Helical minibinder against a Cucujiformia Ska2 N-terminal domain-containing protein

The target's only tyrosine sat midway along the binding site, among leucines, valines and methionines with charged residues at their edges. The target was a Ska2 N-terminal domain-containing protein from Cucujiformia, possibly just one domain of it, and the binder was a 91-residue minibinder with two helices joined by a loop. All structures and outcomes here were computed, so every statement about binding rests on a predicted interface and none on a measurement.

Target sequence: MKAEMEQAVEDLESKMKQTDERMDTLALQVSNIEDDLFSESGEQVEVNVLLKSVGEVRDNYQNLRKELMEVQDLQKQLSTSLHTQLTLMQTQFKMLKEKLPQPPKKQDGQASGNCRNGSATSDK

Starting binder: MSKKNKKKSKKKNRELIRKISEIGPMMIPSVKKILYEFDIIISLVKKMLKSGKGSKKGNKKLKEILKKLKLLKKNQKEILKKIKKIFKLLN

Co-folded model of the target and the binder:
Amino acid sequence: MKAEMEQAVEDLESKMKQTDERMDTLALQVSNIEDDLFSESGEQVEVNVLLKSVGEVRDNYQNLRKELMEVQDLQKQLSTSLHTQLTLMQTQFKMLKEKLPQPPKKQDGQASGNCRNGSATSDK
Amino acid sequence: MSKKNKKKSKKKNRELIRKISEIGPMMIPSVKKILYEFDIIISLVKKMLKSGKGSKKGNKKLKEILKKLKLLKKNQKEILKKIKKIFKLLN
Repeated sequence: MKAEMEQAVEDLESKMKQTDERMDTLALQVSNIEDDLFSESGEQVEVNVLLKSVGEVRDNYQNLRKELMEVQDLQKQLSTSLHTQLTLMQTQFKMLKEKLPQPPKKQDGQASGNCRNGSATSDK
Repeated sequence: MSKKNKKKSKKKNRELIRKISEIGPMMIPSVKKILYEFDIIISLVKKMLKSGKGSKKGNKKLKEILKKLKLLKKNQKEILKKIKKIFKLLN
């Protein structure tokens, strides 16, 4: 069952969203510190380094989050496509089963739905 | 015609698997880099507090910032564990 993998990815996404919101709050607190604290201290270089360092972490974290979102999208696309392939394999297996020797007169026919020509109403 | 779309889907599946296989392992070093950066920032805030040059109001805000930085680092460690678990499940 794929529910365990999907839940794990959802849990990670939720944790990363929570962390992103906390980083936004942190960045705001750091940007406000010059207004309240260090106009008198003369240590403007250390405050500027702190602001730059928090910004770099936030940027790197946002890039990490974009990577996760891309993985999630790719996994969703893959899951959809694999379901389609599984359906085709099940159809092919049913066709092979129909060609096997069968007990006399017990086949009432799984003909409904199998061997549908044009199995996709595709655009082309 | 639908057979043409199915061939495109099989090629797309292989490309999707390749992309996931490339992106996933890169996430672990990215998280470790973020953890290292948190350590640097925490060290800087501790240095600012030890200097004693900030006002009382400013040092209170720095202590609040330090608490949030430590929580964020803990969260990031949890994120690293979850990423490792996910890629272990993919294997």

The binder's first helix ran along the target from about Ser81 to Glu46. Its second covered the stretch from about Asp36 to Met5, and both reached the tyrosine, Tyr61. Each mutant was made from, and compared with, the best design so far, called the reference.

Glu78Tyr changed a second-helix glutamate that lay against the target's Lys15 and formed a salt bridge with it. The mutation was predicted to be harmful. The mutant could not be placed reliably on the target, so its contacts were unknown, but tyrosine lacks a negative charge and losing the ion pair was a likely cost.

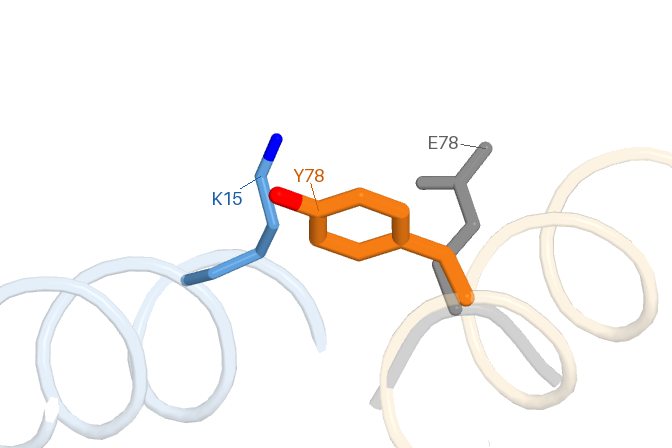
Glu78Tyr beside the target's Lys15, with the old side chain in gray, the new one in orange and target residues in blue. Only one of the repeated predictions is pictured each time, with dashes for its possible hydrogen bonds; the text follows the consensus of the predictions, so the two can differ.

Ser55Phe replaced a loop serine that only grazed the target's Asp36 and Leu37. The calculation strongly disfavored it, and no dependable complex emerged. Such light contacts did not explain so large an effect, though the loop may have needed a small, polar residue to make its turn.

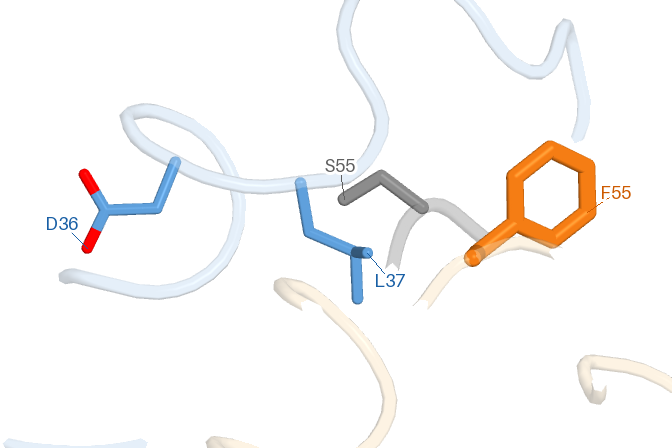
Ser55Phe, overlaid on the earlier design's pose, near the target's Asp36 and Leu37.

Lys6Arg, Lys61Arg and Leu69Lys came together. The binder's Lys6 had brushed the target's Leu88, Lys61 had formed a salt bridge with Asp36, and Leu69 had rested on Leu26. The predicted effect was strongly negative, with the binding mode left uncertain. Both arginines preserved charge, which made the lysine facing a target leucine the natural suspect, although it was not tested alone.

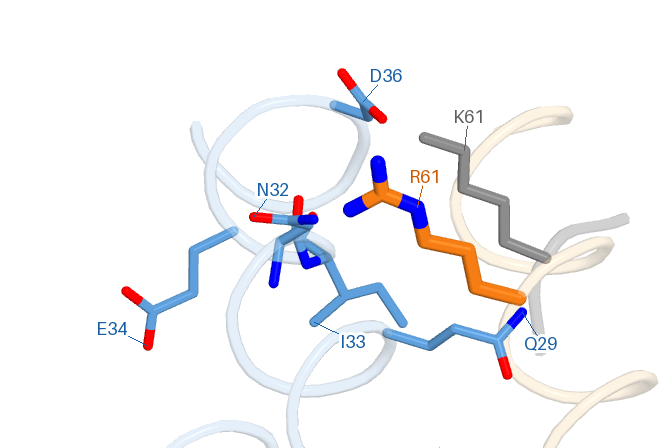
Lys61Arg, overlaid on the earlier pose, with the target's Gln29, Asn32, Ile33, Glu34 and Asp36.

Leu72Asn altered a second-helix leucine nestled against the target's Arg22, Met23 and Leu26. This mutation was predicted to be very harmful, and the model found no convincing placement. Asparagine probably could not cover that greasy patch, and burying its amide without hydrogen-bond partners would be costly.

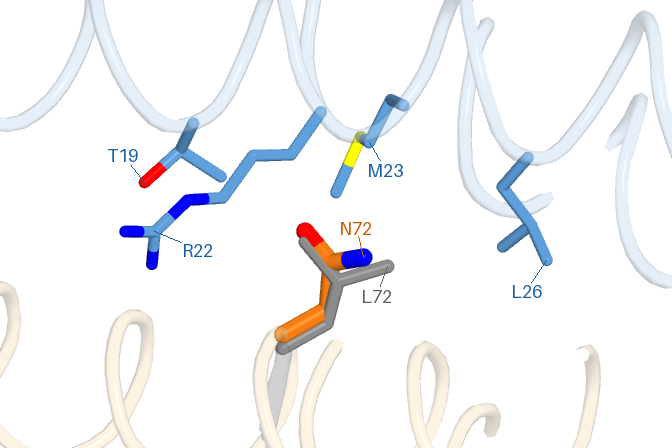
Leu72Asn among the target's Thr19, Arg22, Met23 and Leu26.

Another mutant combined Asn5Gln, Ile41His and Glu78Asp. The binder's Asn5 had no lasting target contact, Ile41 sat on the target's Ser53, Val54 and Val57, and Glu78 paired with Lys15. The set was heavily disfavored by the calculation and gave no trustworthy complex. Histidine may have fitted poorly against the valines, or the shorter aspartate may have fallen short of the lysine; the effects could not be separated.

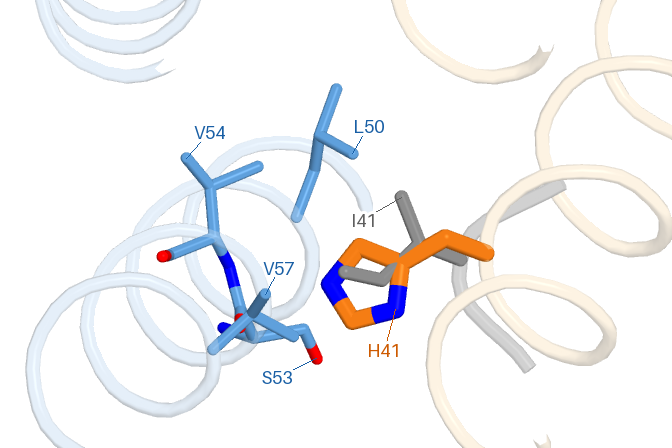
Ile41His, overlaid on the earlier pose, facing the target's Leu50, Ser53, Val54 and Val57.

Lys19Trp, Met27Val and Phe38Tyr all fell in the first helix. The binder's Lys19 had leaned on the target's Leu74, Met27 on Leu64, Glu67 and Leu68, and Phe38 on Met23 and Val57. Together they had a negative predicted effect, and the pose was unresolved. Valine's shorter reach, a hydroxyl added in a nonpolar spot and the bulk of tryptophan were all possible causes.

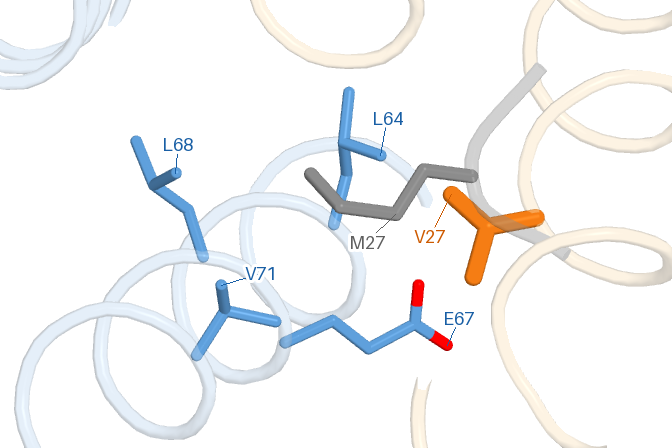
Met27Val, overlaid on the earlier pose, with the target's Leu64, Glu67, Leu68 and Val71.

Leu89Lys changed a leucine near the binder's C-terminus that touched the target's Met5. It was predicted to be harmless but brought no gain, so the reference stayed. The lysine made no persistent contact, while the binder's Phe87 picked up the target's Val71 and its Leu71 let go of Arg22. The old contact was apparently peripheral enough to spare.

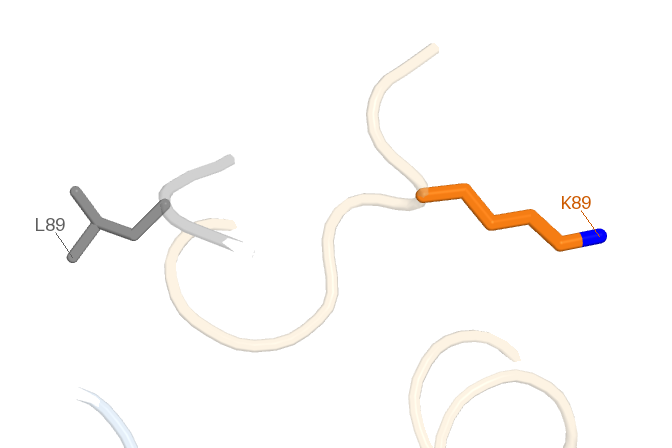
Leu89Lys, with the old binder overlaid on the new pose and no target residue close enough to draw.

Glu64His replaced a second-helix glutamate in faint contact with the target's Gln29. The calculation disfavored the mutant and could not position it with confidence. The contacts offered little explanation, though the glutamate may have steadied its own lysine-rich helix.

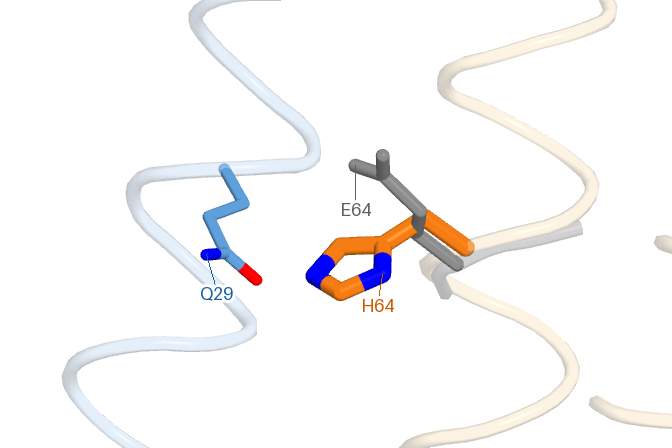
Glu64His next to the target's Gln29.

Ser30Glu, Gly58Leu and Leu69Ala were made as a set. The binder's Ser30 had skimmed the target's Leu64 and Glu67, Gly58 had skimmed Leu37, and Leu69 had lain on Leu26. The combination was predicted to be very harmful, leaving no reliable structure. The new glutamate may have repelled the target's Glu67, and alanine would cover less of Leu26. Both mutants that gave up the binder's Leu69 fared badly, but each carried other mutations.

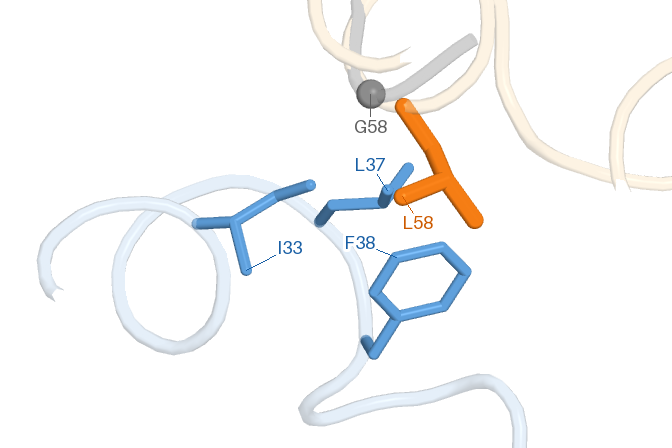
Gly58Leu, overlaid on the earlier pose, near the target's Ile33, Leu37 and Phe38.

Ser55Pro returned to the loop serine beside the target's Asp36 and Leu37. The predicted effect was negative, though less so than with phenylalanine, and the placement was again uncertain. Proline restricts the backbone, and both results fitted the idea that this turn preferred a small, adaptable, polar residue.

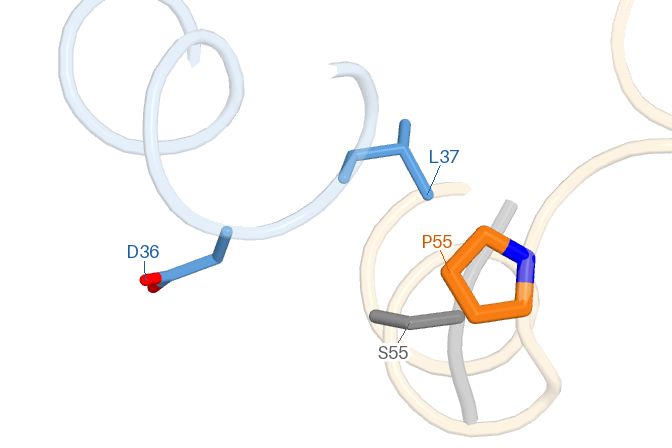
Ser55Pro beside the target's Asp36 and Leu37.

Glu37Gln removed the charge from a first-helix residue that rested on the target's Val57 and hydrogen-bonded to Asn60. It was strongly favored by the calculation, and the mutant became the reference. Glutamine kept both interactions. Elsewhere, the binder's Ile79 gained the target's Thr19, and Lys68 gained Thr25 while losing its hydrogen bond to Gln29. These shifts hardly explained so large a gain. Plausibly, the neutral amide was easier to bury beside the valine and avoided repulsion from the target's nearby Glu56.

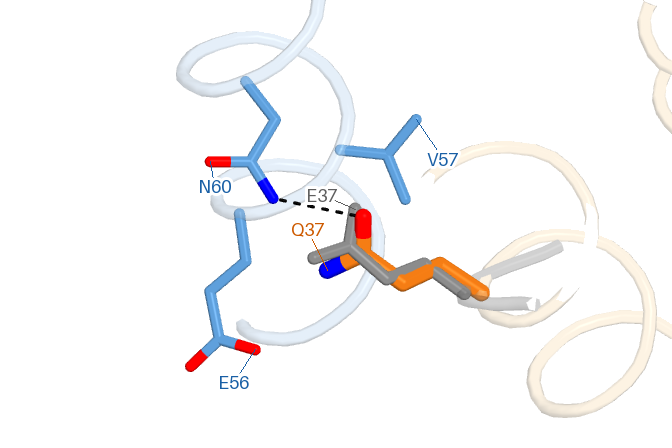
Glu37Gln with the target's Glu56, Val57 and Asn60.

Lys19Ser, Leu62Lys and Ile86Tyr were then added to that reference. The binder's Lys19 had lain on the target's Leu74, Leu62 had grazed Ile33 and Leu50, and Ile86 had met Met5, Ala8, Val9 and Leu12. The predicted effect was neutral, and the mutations were not kept. Ser19 almost lost the target's Leu74, while Lys62 lay on Ile33 and formed a salt bridge with Glu43. Tyr86 traded the target's Leu12 for Val71 and Gln75, hydrogen-bonding to the latter, and the binder's Lys68 left Gln29. Gains and losses may have cancelled.

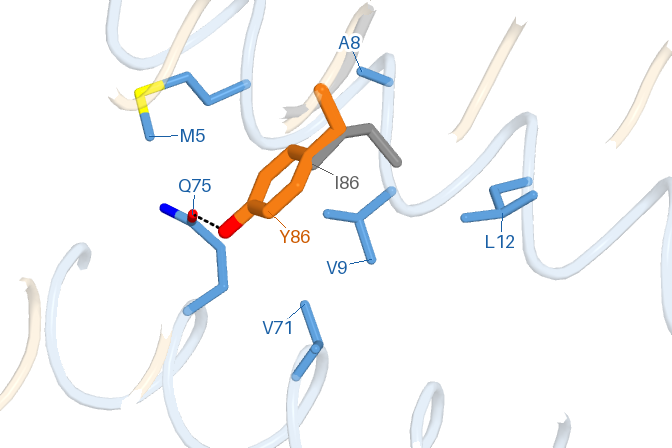
Ile86Tyr with the target's Met5, Ala8, Val9, Leu12, Val71 and Gln75.

Lys61Gln, Asn75Asp and Ile86Val all lay in the second helix. In the reference, Lys61 touched the target's Ile33, Asn75 hydrogen-bonded to Lys15 and Arg22 and lay against Thr19, and Ile86 covered the patch from Met5 to Leu12. This trio was predicted to be helpful and was carried into a new reference. Asp75 formed salt bridges with the target's Lys15 and Arg22 while staying against Thr19. Gln61 made only glancing contacts, Val86 retained just the target's Ala8 and Val9, and the binder's Phe87 reached Val71. An acid between basic side chains was the most appealing explanation, but no mutant isolated it.

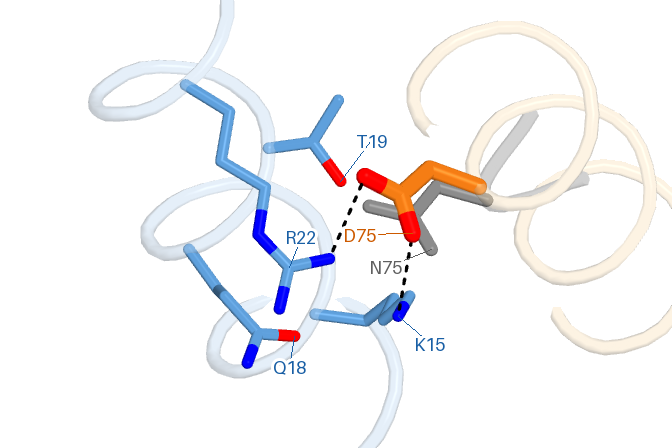
Asn75Asp among the target's Lys15, Gln18, Thr19 and Arg22.

Ile23Val shortened a first-helix residue lying on the target's Glu70 and Val71. The calculation neither favored nor disfavored it, and the reference stood. Valine held those contacts and added the target's Glu67, while the binder's Ser55 hydrogen-bonded to the backbone of Leu37. The missing carbon evidently mattered little.

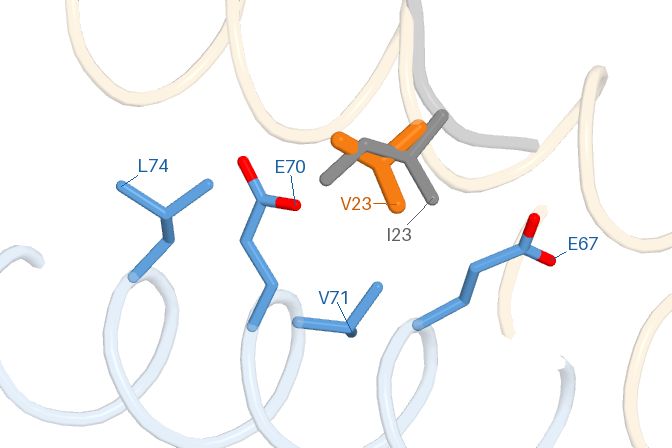
Ile23Val with the target's Glu67, Glu70, Val71 and Leu74.

Ser9Leu, Asn13Gln and Lys68Thr made up another mutant. The binder's Ser9 had hydrogen-bonded to the target's Gln85, Asn13 had touched Leu78 and bonded to Ser81 and Gln85, and Lys68 had stretched over Thr25, Leu26 and Gln29. The set was predicted to be harmless, with no benefit, and was dropped. Leu9 exchanged its hydrogen bond for packing on the target's Ser81, Thr84 and Gln85. Gln13 kept the old partners and added Leu82 and a bond to the Ser81 backbone, while Thr68 touched Arg22 and Leu26 and bonded to Gln29. The binder's Met48 gained the target's Val47, and Phe87 lost Val71. The new contacts seemed to be worth about as much as the old.

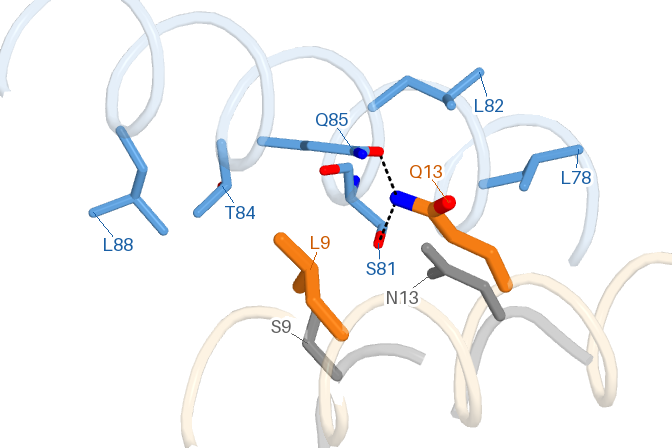
Asn13Gln and Ser9Leu along the target's Leu78, Ser81, Leu82, Thr84, Gln85 and Leu88.

Ile23Arg, Gly58Trp and Leu89Trp each enlarged a side chain. The binder's Ile23 had sat on the target's Glu70 and Val71, Gly58 had brushed Leu37 and Phe38, and Leu89 had touched Glu4 and Met5. Their joint predicted effect was negligible, leaving the reference unchanged. Arg23 formed salt bridges with the target's Glu67 and Glu70, Trp58 lay on Ile33, Glu43 and Val47, and Trp89 additionally reached Met1. However, Arg23 gave up the target's Val71, and the binder's Lys53 and Leu62 lost Glu43 and Phe38, respectively, which may have offset the additions.

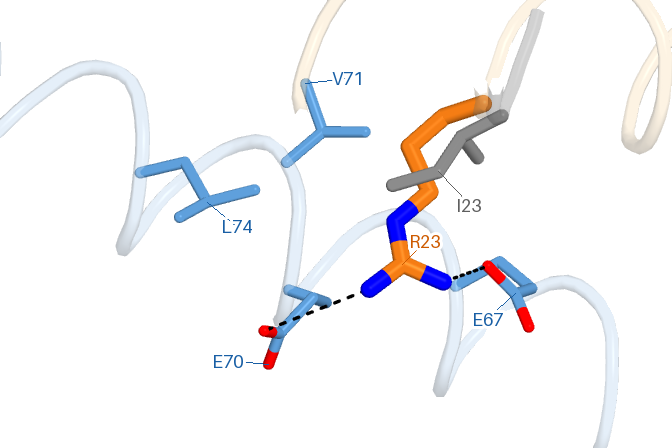
Ile23Arg with the target's Glu67, Glu70, Val71 and Leu74.

Lys68Thr was also tested alone, replacing the lysine that spanned the target's Thr25, Leu26 and Gln29. It made no real predicted difference and was not retained. As before, threonine touched the target's Arg22 and Leu26 and hydrogen-bonded to Gln29, suggesting that this position needed neither length nor positive charge.

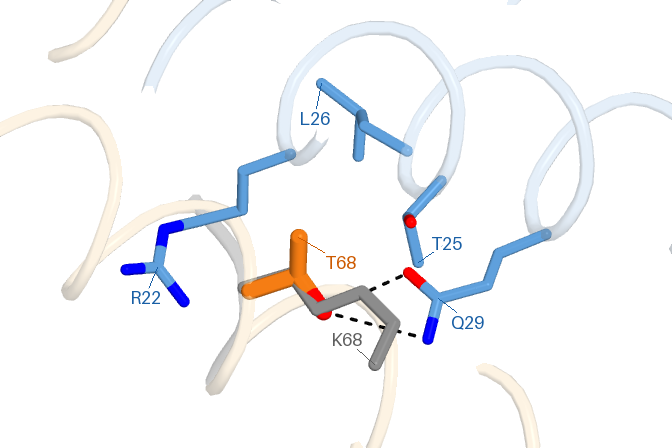
Lys68Thr with the target's Arg22, Thr25, Leu26 and Gln29.

The best design overall carried Glu37Gln, Lys61Gln, Asn75Asp and Ile86Val. The calculation favored it over the start by a wide margin and modelled its interface with confidence.

Final binder: MSKKNKKKSKKKNRELIRKISEIGPMMIPSVKKILYQFDIIISLVKKMLKSGKGSKKGNKQLKEILKKLKLLKKDQKEILKKIKKVFKLLN

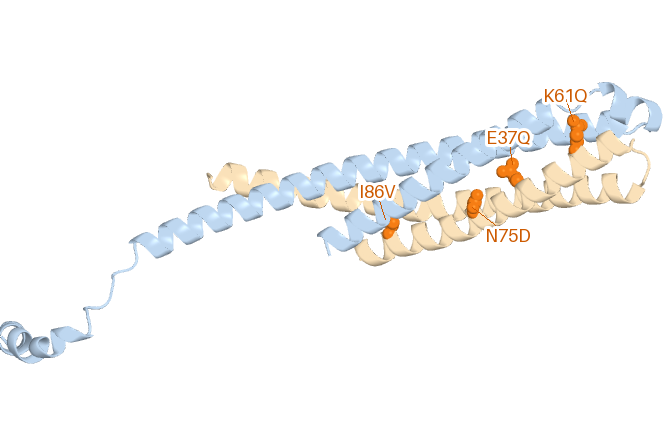
The final complex, with the target in pale blue, the binder in pale orange and side chains that differ from the start as orange spheres.

Overall, the predictions favored a nonpolar core with charges matched to the target along its edges. The clearest core requirement was the binder's Leu72, against the target's Met23 and Leu26. The binder's Met27, Phe38, Ile41 and Leu69 also appeared worth keeping, though they were changed only in combinations. Its Ile34, Gln76 and Ile79 surrounded the target's Tyr61 but were never varied. At the edges, the calculation preferred neutral glutamine at binder position 37, facing the target's Val57 and Asn60. It also favored acids toward the target's Lys15 and Arg22, namely Glu78 and, less certainly, Asp75.

Binder positions 23, 68 and 89 tolerated different side chains without predicted gain, and extra contacts alone did not ensure improvement. The predictions argued against polar residues in the core, a negative charge at position 37, tyrosine in place of Glu78, histidine in place of Glu64, and a bulky or rigid replacement for the loop's Ser55.